The starting design was a nanobody modelled against a SpoIIAA-like protein from Hymenobacter, where it lay across several strands and their neighbouring loops.

Target sequence: MNTVVYDSPGFTLIQDSCQEWLLLEWRGLHDATTIEQCCGIVLENVRRTRYTKILDDASEILDGWRETIDWIEKNFFRRLAAEGVQYVALVNAMDWPARQCMGTLLRHIEQPRVDMFDFDEVAQARTWLQAASTVPAR

Starting nanobody: QVQLVESGGGLVQAGGSLRLSCAASGILSRMNRVAWYRQDPGKQRALVARIRASGDILYDDSVKGRFTISRDNAKNTVHLQMNSLKPEDTAVYYCNALSLKLREFYWGQGTQVTVSS

Backbone model:
């Protein structure tokens, strides 16, 4: 069951209760403020659902976000891991500046386990995430 | 100016069908993402379905199996086939499109769907 729990022009958060993961759909232009706001909404919903898997679809992001890469690693991915997220399937952007930012971000992430898929590989991302083994959060 | 033109709304009895269409006017040549949203009185717009240029489709669970989103690349239009309509499907339906080439989102003006019991 796909429940849209938050929606805006640039970001949609979907709860997939059958797969027990959160689906993040990013699109368009973002700045540090909108990134921080949307990441906060994701963390709130991770705490609420206790889900350990995220499908993070950034395929439709425009431009770069170089100035926020460090913040995202430290304040989003590390906190996802601390809240019990174990796997993130990350779908890469089509737009070149965003792809460069994504590449830089991935070099810095230690936890949770993140695997990257190209913008046309959403089905492969779902399959990988379905197959991932998790330990219930305590 | 680029505008989205919605059509196909109207009044229908429960169990009936409607086909909504979304087409761009002007020089918008490619829509990377097209979505249908609904708005109930006093509520925020809610995503119903979206289709990407890749063909990737997402439905809200409340409409899965009853509604079908499709793309006509030759006409640069997107359709929402709404089958087995229920009174709770009554809402204003909006088309929303993203053009990465033009780097903008576009909204239509909405089309009313009314399902009588």
């Amino acid at each position: 069951m796909n429940t849209v729990v938050y929606d805006s022009p640039g970001f949609t958060l979907i709860q997939d209760s059958c797969q027990e993961w959160l689906l993040l759909e990013w699109r368009g232009l973002h700045d540090a403020t909108t990134i921080e706001q949307c990441c906060g909404i994701v963390l709130e919903n991770v705490r609420r659902t206790r889900y350990t898997k995220i499908l993070d679809d950034a395929s439709e992001i425009l431009d770069g976000w170089r100035e926020t890469i460090d913040w995202i690693e430290k304040n989003f991915f590390r906190r996802l891991a601390a809240e019990g997220v174990q796997y993130v399937a990350l779908v890469n952007a089509m737009d070149w500046p965003a792809r460069q930012c994504m590449g830089t971000l991935l070099r810095h992430i230690e936890q949770p386990r993140v695997d990257m898929f190209d913008f046309d590989e959403v089905a492969q991302a779902r399959t990988w995430l379905q197959a991932a083994s998790t330990v219930p959060a305590r | 100016q680029v505008q989205l033109v919605e059509s196909g709304g109207g009044l229908v009895q429960a169990g009936g069908s409607l086909r909504l269409s979304c087409a761009a006017s002007g020089i918008l040549s490619r829509m990377n993402r097209v979505a249908w949203y609904r708005q109930d009185p006093g509520k925020q717009r809610a995503l119903v379905a979206r289709i990407r240029a890749s063909g990737d489709i997402l439905y809200d669970d409340s409409v899965k199996g009853r509604f079908t989103i499709s793309r006509d690349n030759a006409k640069n239009t997107v359709h929402l086939q709404m089958n087995s309509l229920k009174p709770e499907d009554t809402a204003v339906y909006y088309c929303n499109a993203l053009s990465l080439k033009l780097r903008e989102f576009y909204w239509g003006q909405g089309t009313q769907v009314t399902v009588s019991s």

All structures and binding effects described here came from computation, not experiment. Residues are numbered sequentially along each chain, without an antibody numbering scheme.

The nanobody's CDR2 arginines, R50 and R52, paired with the target's acidic E25, D57 and E60, while CDR3 rested against target loop residues including P9, R27, E60 and L62. From the framework, Y37 hydrogen-bonded to target D7 and D61 to target N2. Each design was compared with the reference, meaning the best design so far, initially this one. Every swap was made in the nanobody.

The first swap was R33K in CDR1, where the arginine packed against target R27 and E60, its positive charge close to that of R27. The design was predicted to bind worse, and it could not be placed reliably on the target. Lysine may have kept the charge repulsion while giving up the flat guanidinium group that helps arginine pack.

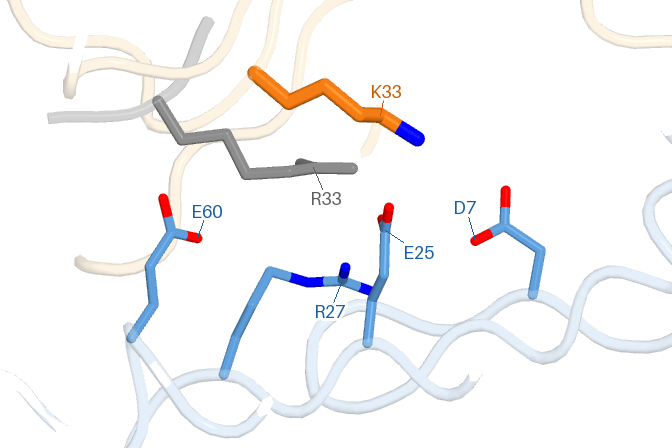
R33K is shown with the old side chain in gray, the new one in orange and target D7, E25, R27 and E60 in blue. Dashes in these pictures mark polar contacts in a single prediction; the description keeps to bonds found in a majority of the models.

In CDR3, L98R replaced a leucine that lay against target R27 and E60. This was predicted to weaken binding. No trustworthy pose emerged, but a long, positive side chain plausibly fitted poorly beside the target's own arginine.

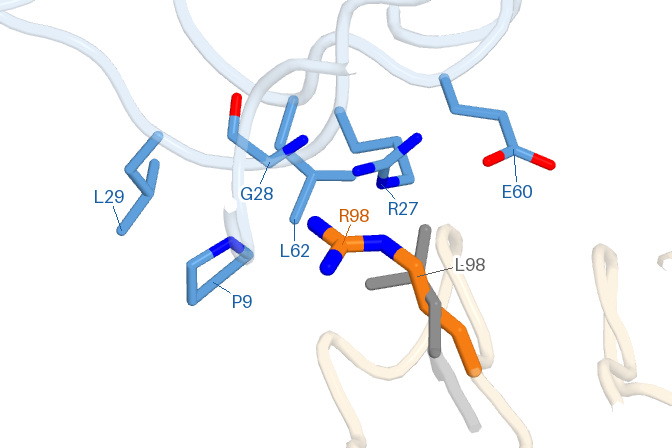
L98R is shown with target P9, R27, G28, L29, E60 and L62.

The next design combined A53L and L58I in CDR2. A53 had no lasting contact with the target, while L58 packed against target N2 and I14. Together the swaps were predicted to boost binding greatly, and both entered the reference. L53 still made no consistent contact, and I58 kept only I14. The contacts did not explain the gain, and neither swap was tested alone.

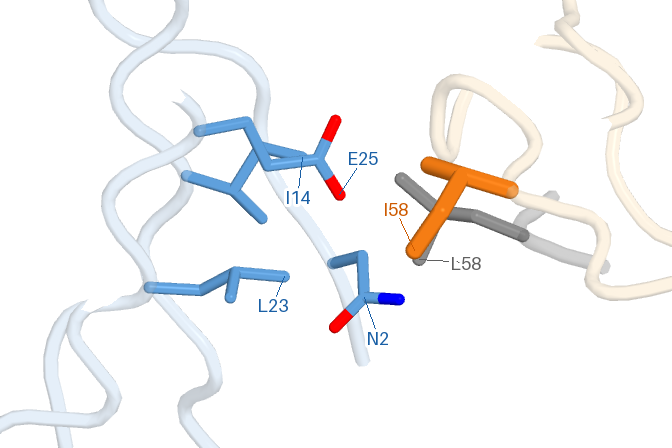
L58I is shown with target N2, I14, L23 and E25.

R52K changed a CDR2 arginine that, in the new reference, formed salt bridges with target E25, D57 and E60 and also packed against E60. Binding was predicted to weaken. The lysine still lay against E60 and hydrogen-bonded to target S59, but its only salt bridge was to D57. Arginine's broad tip can engage several carboxylates at once, which probably suited this acidic cluster better.

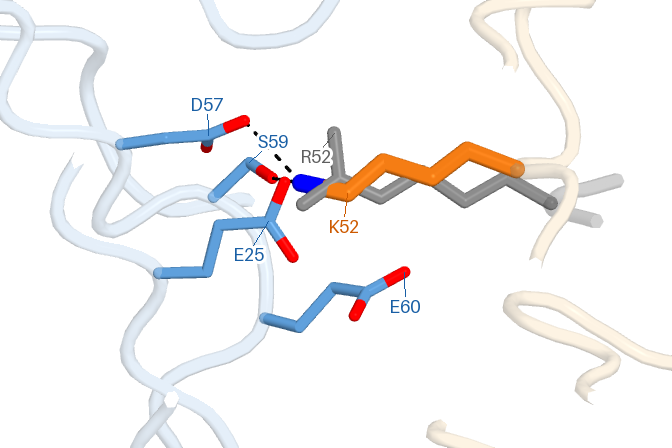
R52K is shown with target E25, D57, S59 and E60.

I58D put an aspartate where isoleucine had rested on target I14. The design was predicted to bind far worse and had no dependable pose. A short, charged side chain was presumably a poor partner for that hydrophobic spot.

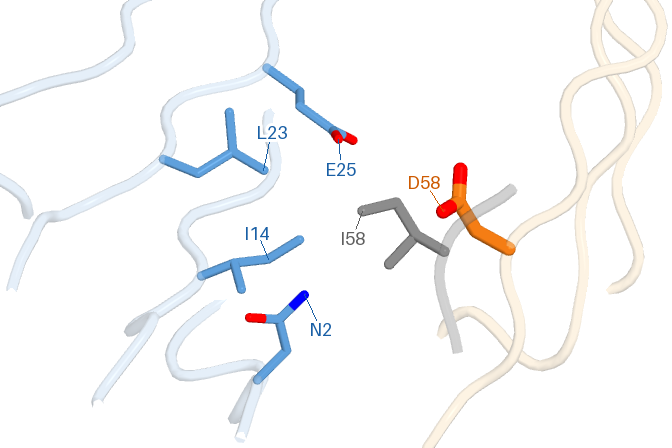
I58D is shown with target N2, I14, L23 and E25.

R50A and R103V were then made together. R50 had paired with target E25, while R103 in CDR3 had packed against target L62 and formed salt bridges with D63 and D95. The pair was predicted to diminish binding sharply, and the model could not settle on a placement. Losing charge pairs in both loops was a likely cause, though the cost could not be divided between the swaps.

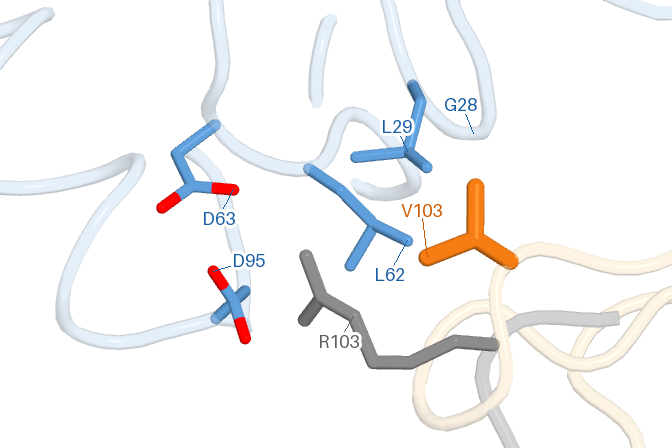
R103V, from the variant laid onto the earlier design's pose, is shown with target G28, L29, L62, D63 and D95.

I58E exchanged the isoleucine on target I14 for glutamate. Predicted binding was much weaker. The new carboxylate sat near target E25, and the framework lost both Y37's contacts with target D7 and D61's hydrogen bond to target T3. As with aspartate, the likely trouble was trading hydrophobic packing for a negative charge near an acidic patch.

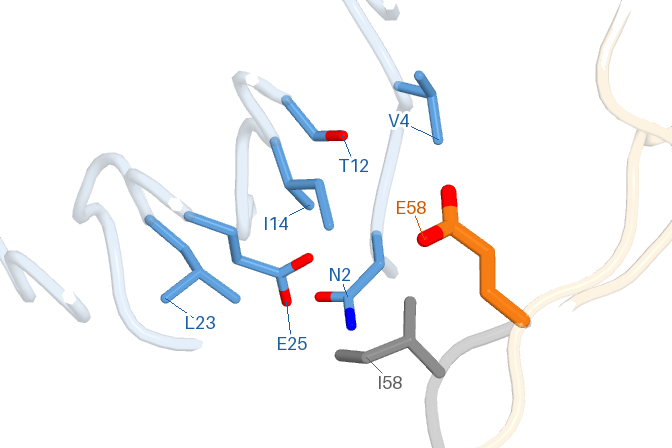
I58E is shown with target N2, V4, T12, I14, L23 and E25.

F105V replaced the CDR3 phenylalanine that packed against target P9 and R27. This design was predicted to bind much worse. Valine made no sustained contact, and the nanobody's R52 stopped packing on target E60. An aromatic ring offers a broad face to both proline and arginine, and valine was probably too short to reach them.

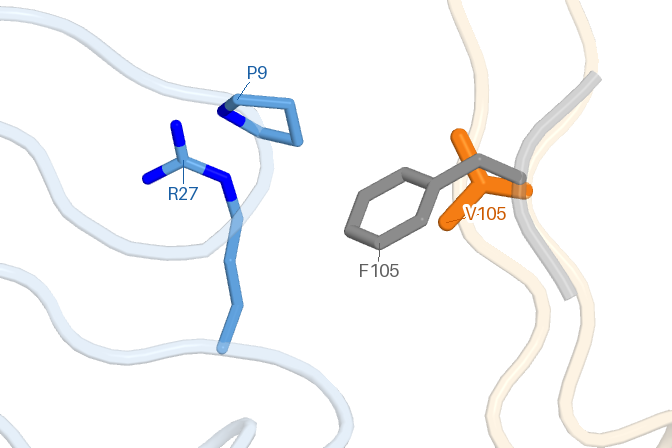
F105V is shown with target P9 and R27.

Y59R altered a CDR2 tyrosine that only grazed target N2. Predicted binding was essentially unchanged, so the reference stayed. The arginine likewise just brushed N2, while the nanobody's D60 gained packing and a hydrogen bond to the backbone of target V4. Position 59 seemed too peripheral for this change to matter.

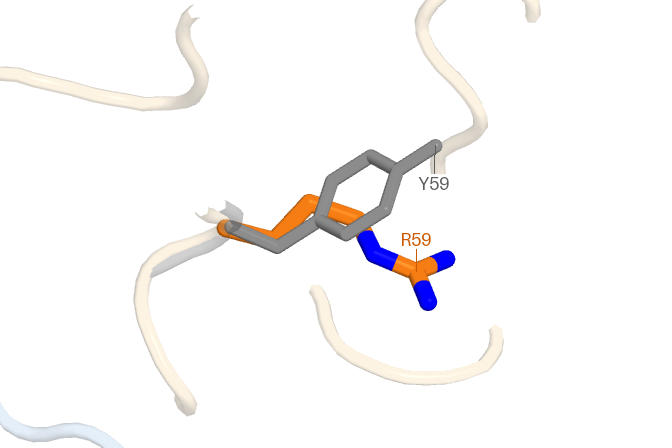
Y59R is shown, with no target residue close enough to be drawn.

In CDR1, N32S shortened an asparagine that made only glancing contact with target E60 and M94. The swap was predicted to diminish binding. Serine hydrogen-bonded to E60, and the nanobody's R52 to target S59, but R52 lost its salt bridge to E25 and the nanobody's L98 came off target R27. The new hydrogen bonds may not have repaid these disturbances.

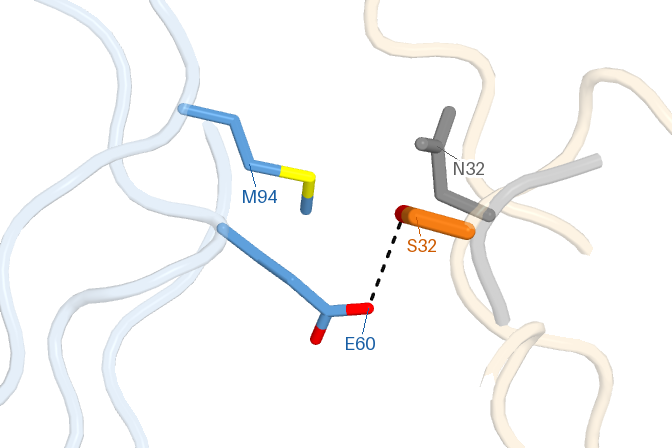
N32S is shown with target E60 and M94.

L98G and R103A trimmed two CDR3 side chains: the leucine on target R27 and E60, and the arginine that met target L62, D63 and D95. The result was predicted to bind far worse, with no reliable pose. Lost packing, lost salt bridges and glycine's flexibility could each have contributed.

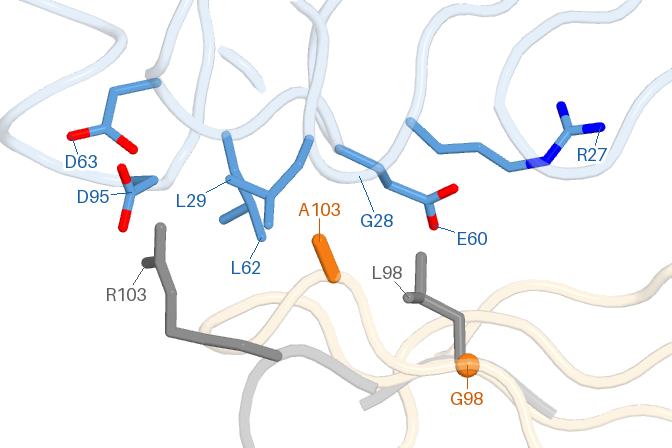
R103A and L98G, from the variant laid onto the earlier design's pose, are shown with target R27, G28, L29, E60, L62, D63 and D95.

L98Q put a polar side chain of similar size in place of the leucine against target R27 and E60. It was predicted to weaken binding severely. Glutamine only skimmed R27, and the nanobody's F105 lost its packing there too. Leucine probably suited this site by covering the nonpolar stems of those charged residues and supporting the nearby ring.

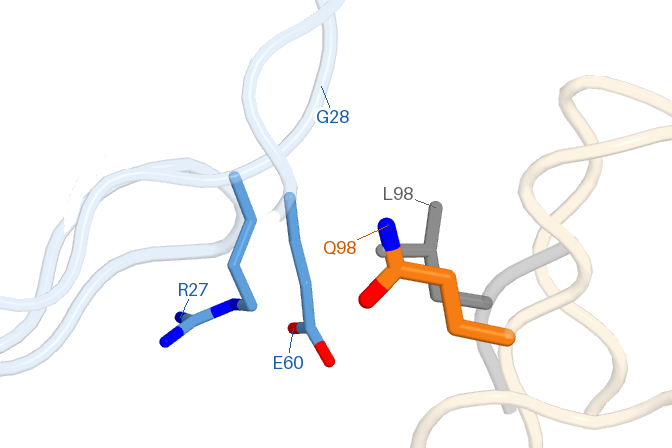
L98Q is shown with target R27, G28 and E60.

Another design paired R50F, at the arginine bridging to target E25, with Y59R, at the tyrosine grazing target N2. Binding was predicted to be far worse. F50 packed against E25 without balancing its charge, and R59 made no regular contact. The nanobody's L47 gained packing on target D7, while L98 left target R27. Since Y59R alone had been neutral, R50F was the likelier cause.

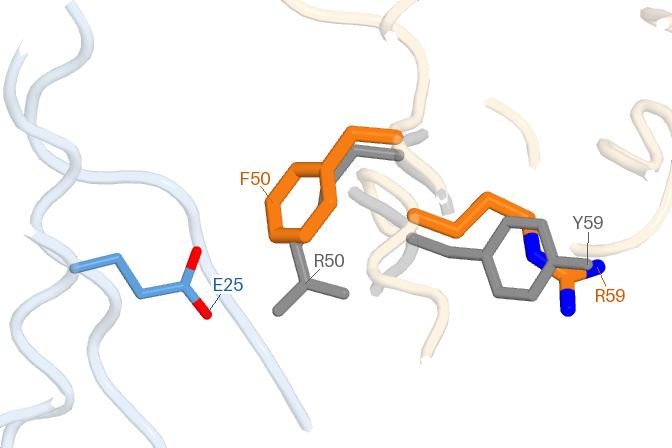
R50F and Y59R are shown with target E25.

R30P introduced proline at a CDR1 position with no persistent target contact. The swap was predicted to strengthen binding and joined the reference. Proline made no stable contact either, and the nanobody's L98 lost its packing on target R27, so the contacts offered no explanation. Proline restricts the backbone and may have steadied the loop.

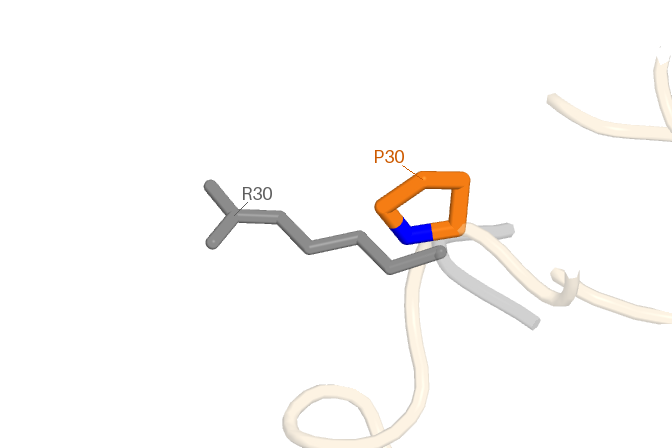
R30P is shown, with no target residue close enough to be drawn.

R33T replaced the arginine that packed against the target's like-charged R27. This design was predicted to bind far better and became the reference. Threonine kept that packing and hydrogen-bonded to target E60 through both side chain and backbone. The nanobody's R50 switched its salt bridge from target E25 to D7 and gained a hydrogen bond to T12. In the framework, L47 took over from Y37 in packing on target D7, and D61 left target M1. Unlike lysine, threonine removed the positive charge beside R27, which, with the new hydrogen bonds, probably accounted for the gain.

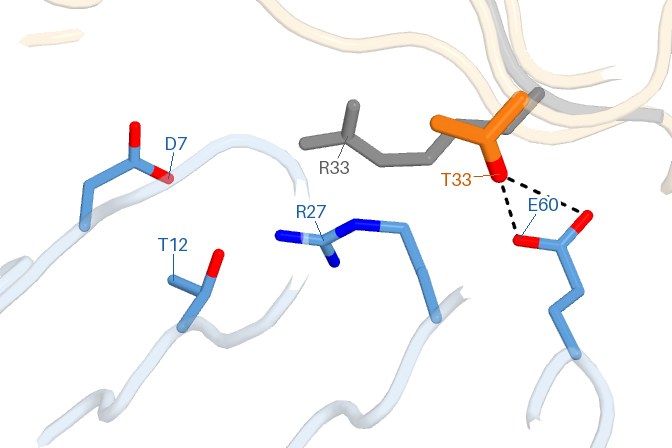
R33T is shown with target D7, T12, R27 and E60.

L98P substituted proline for the leucine, which in this reference again packed against target R27 and E60. It was predicted to diminish binding greatly. Proline hardly reached E60, and the nanobody's R52 lost its salt bridge to that residue, although I58 gained packing on target N2. The ring probably lacked leucine's reach and may also have distorted CDR3.

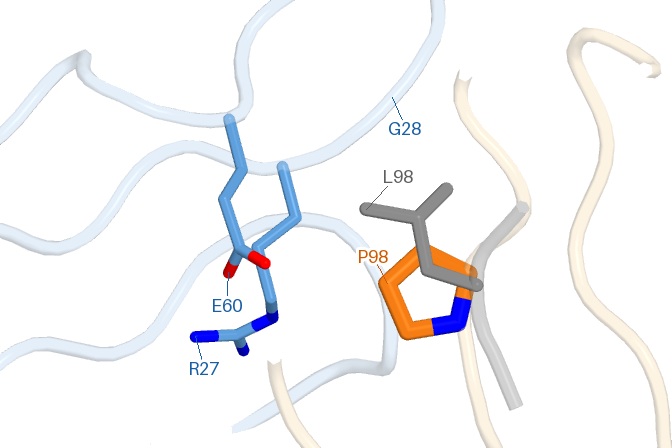
L98P is shown with target R27, G28 and E60.

The best design overall carried R30P, R33T, A53L and L58I. It was predicted to bind far better than the start, with a confidently modelled interface.

Final nanobody: QVQLVESGGGLVQAGGSLRLSCAASGILSPMNTVAWYRQDPGKQRALVARIRLSGDIIYDDSVKGRFTISRDNAKNTVHLQMNSLKPEDTAVYYCNALSLKLREFYWGQGTQVTVSS

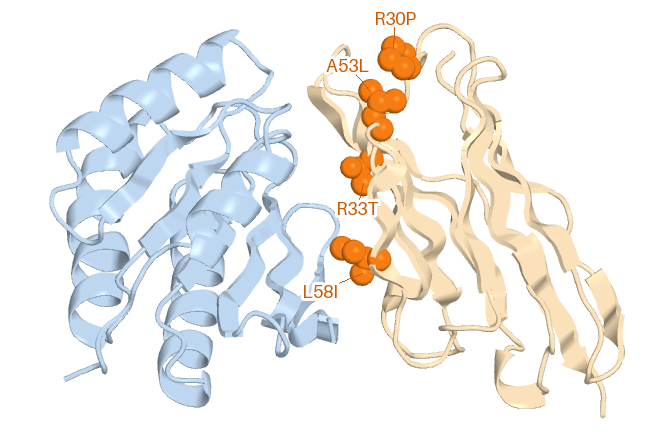
The final complex is shown with the target in pale blue, the nanobody in pale orange and the side chains that differ from the start as orange spheres.

Overall, the predictions favored positive charge facing the target's acids and close packing around its R27. Nanobody position 52 did better with arginine than lysine, bridging target E25, D57 and E60. Arginines at 50, ending on target D7, and 103, on target D63 and D95, also looked worth keeping, although they were only changed in paired swaps. Position 33 favored a small, neutral threonine that could bond to target E60. The nonpolar contacts called for leucine at 98 against target R27 and E60, phenylalanine at 105 against P9 and R27, and an aliphatic side chain at 58 against I14. Proline at 30 was favored despite lying off the interface. The predictions argued against positive charge at 33, acids at 58, a small side chain at 105, serine at 32 and every replacement tried for leucine at 98.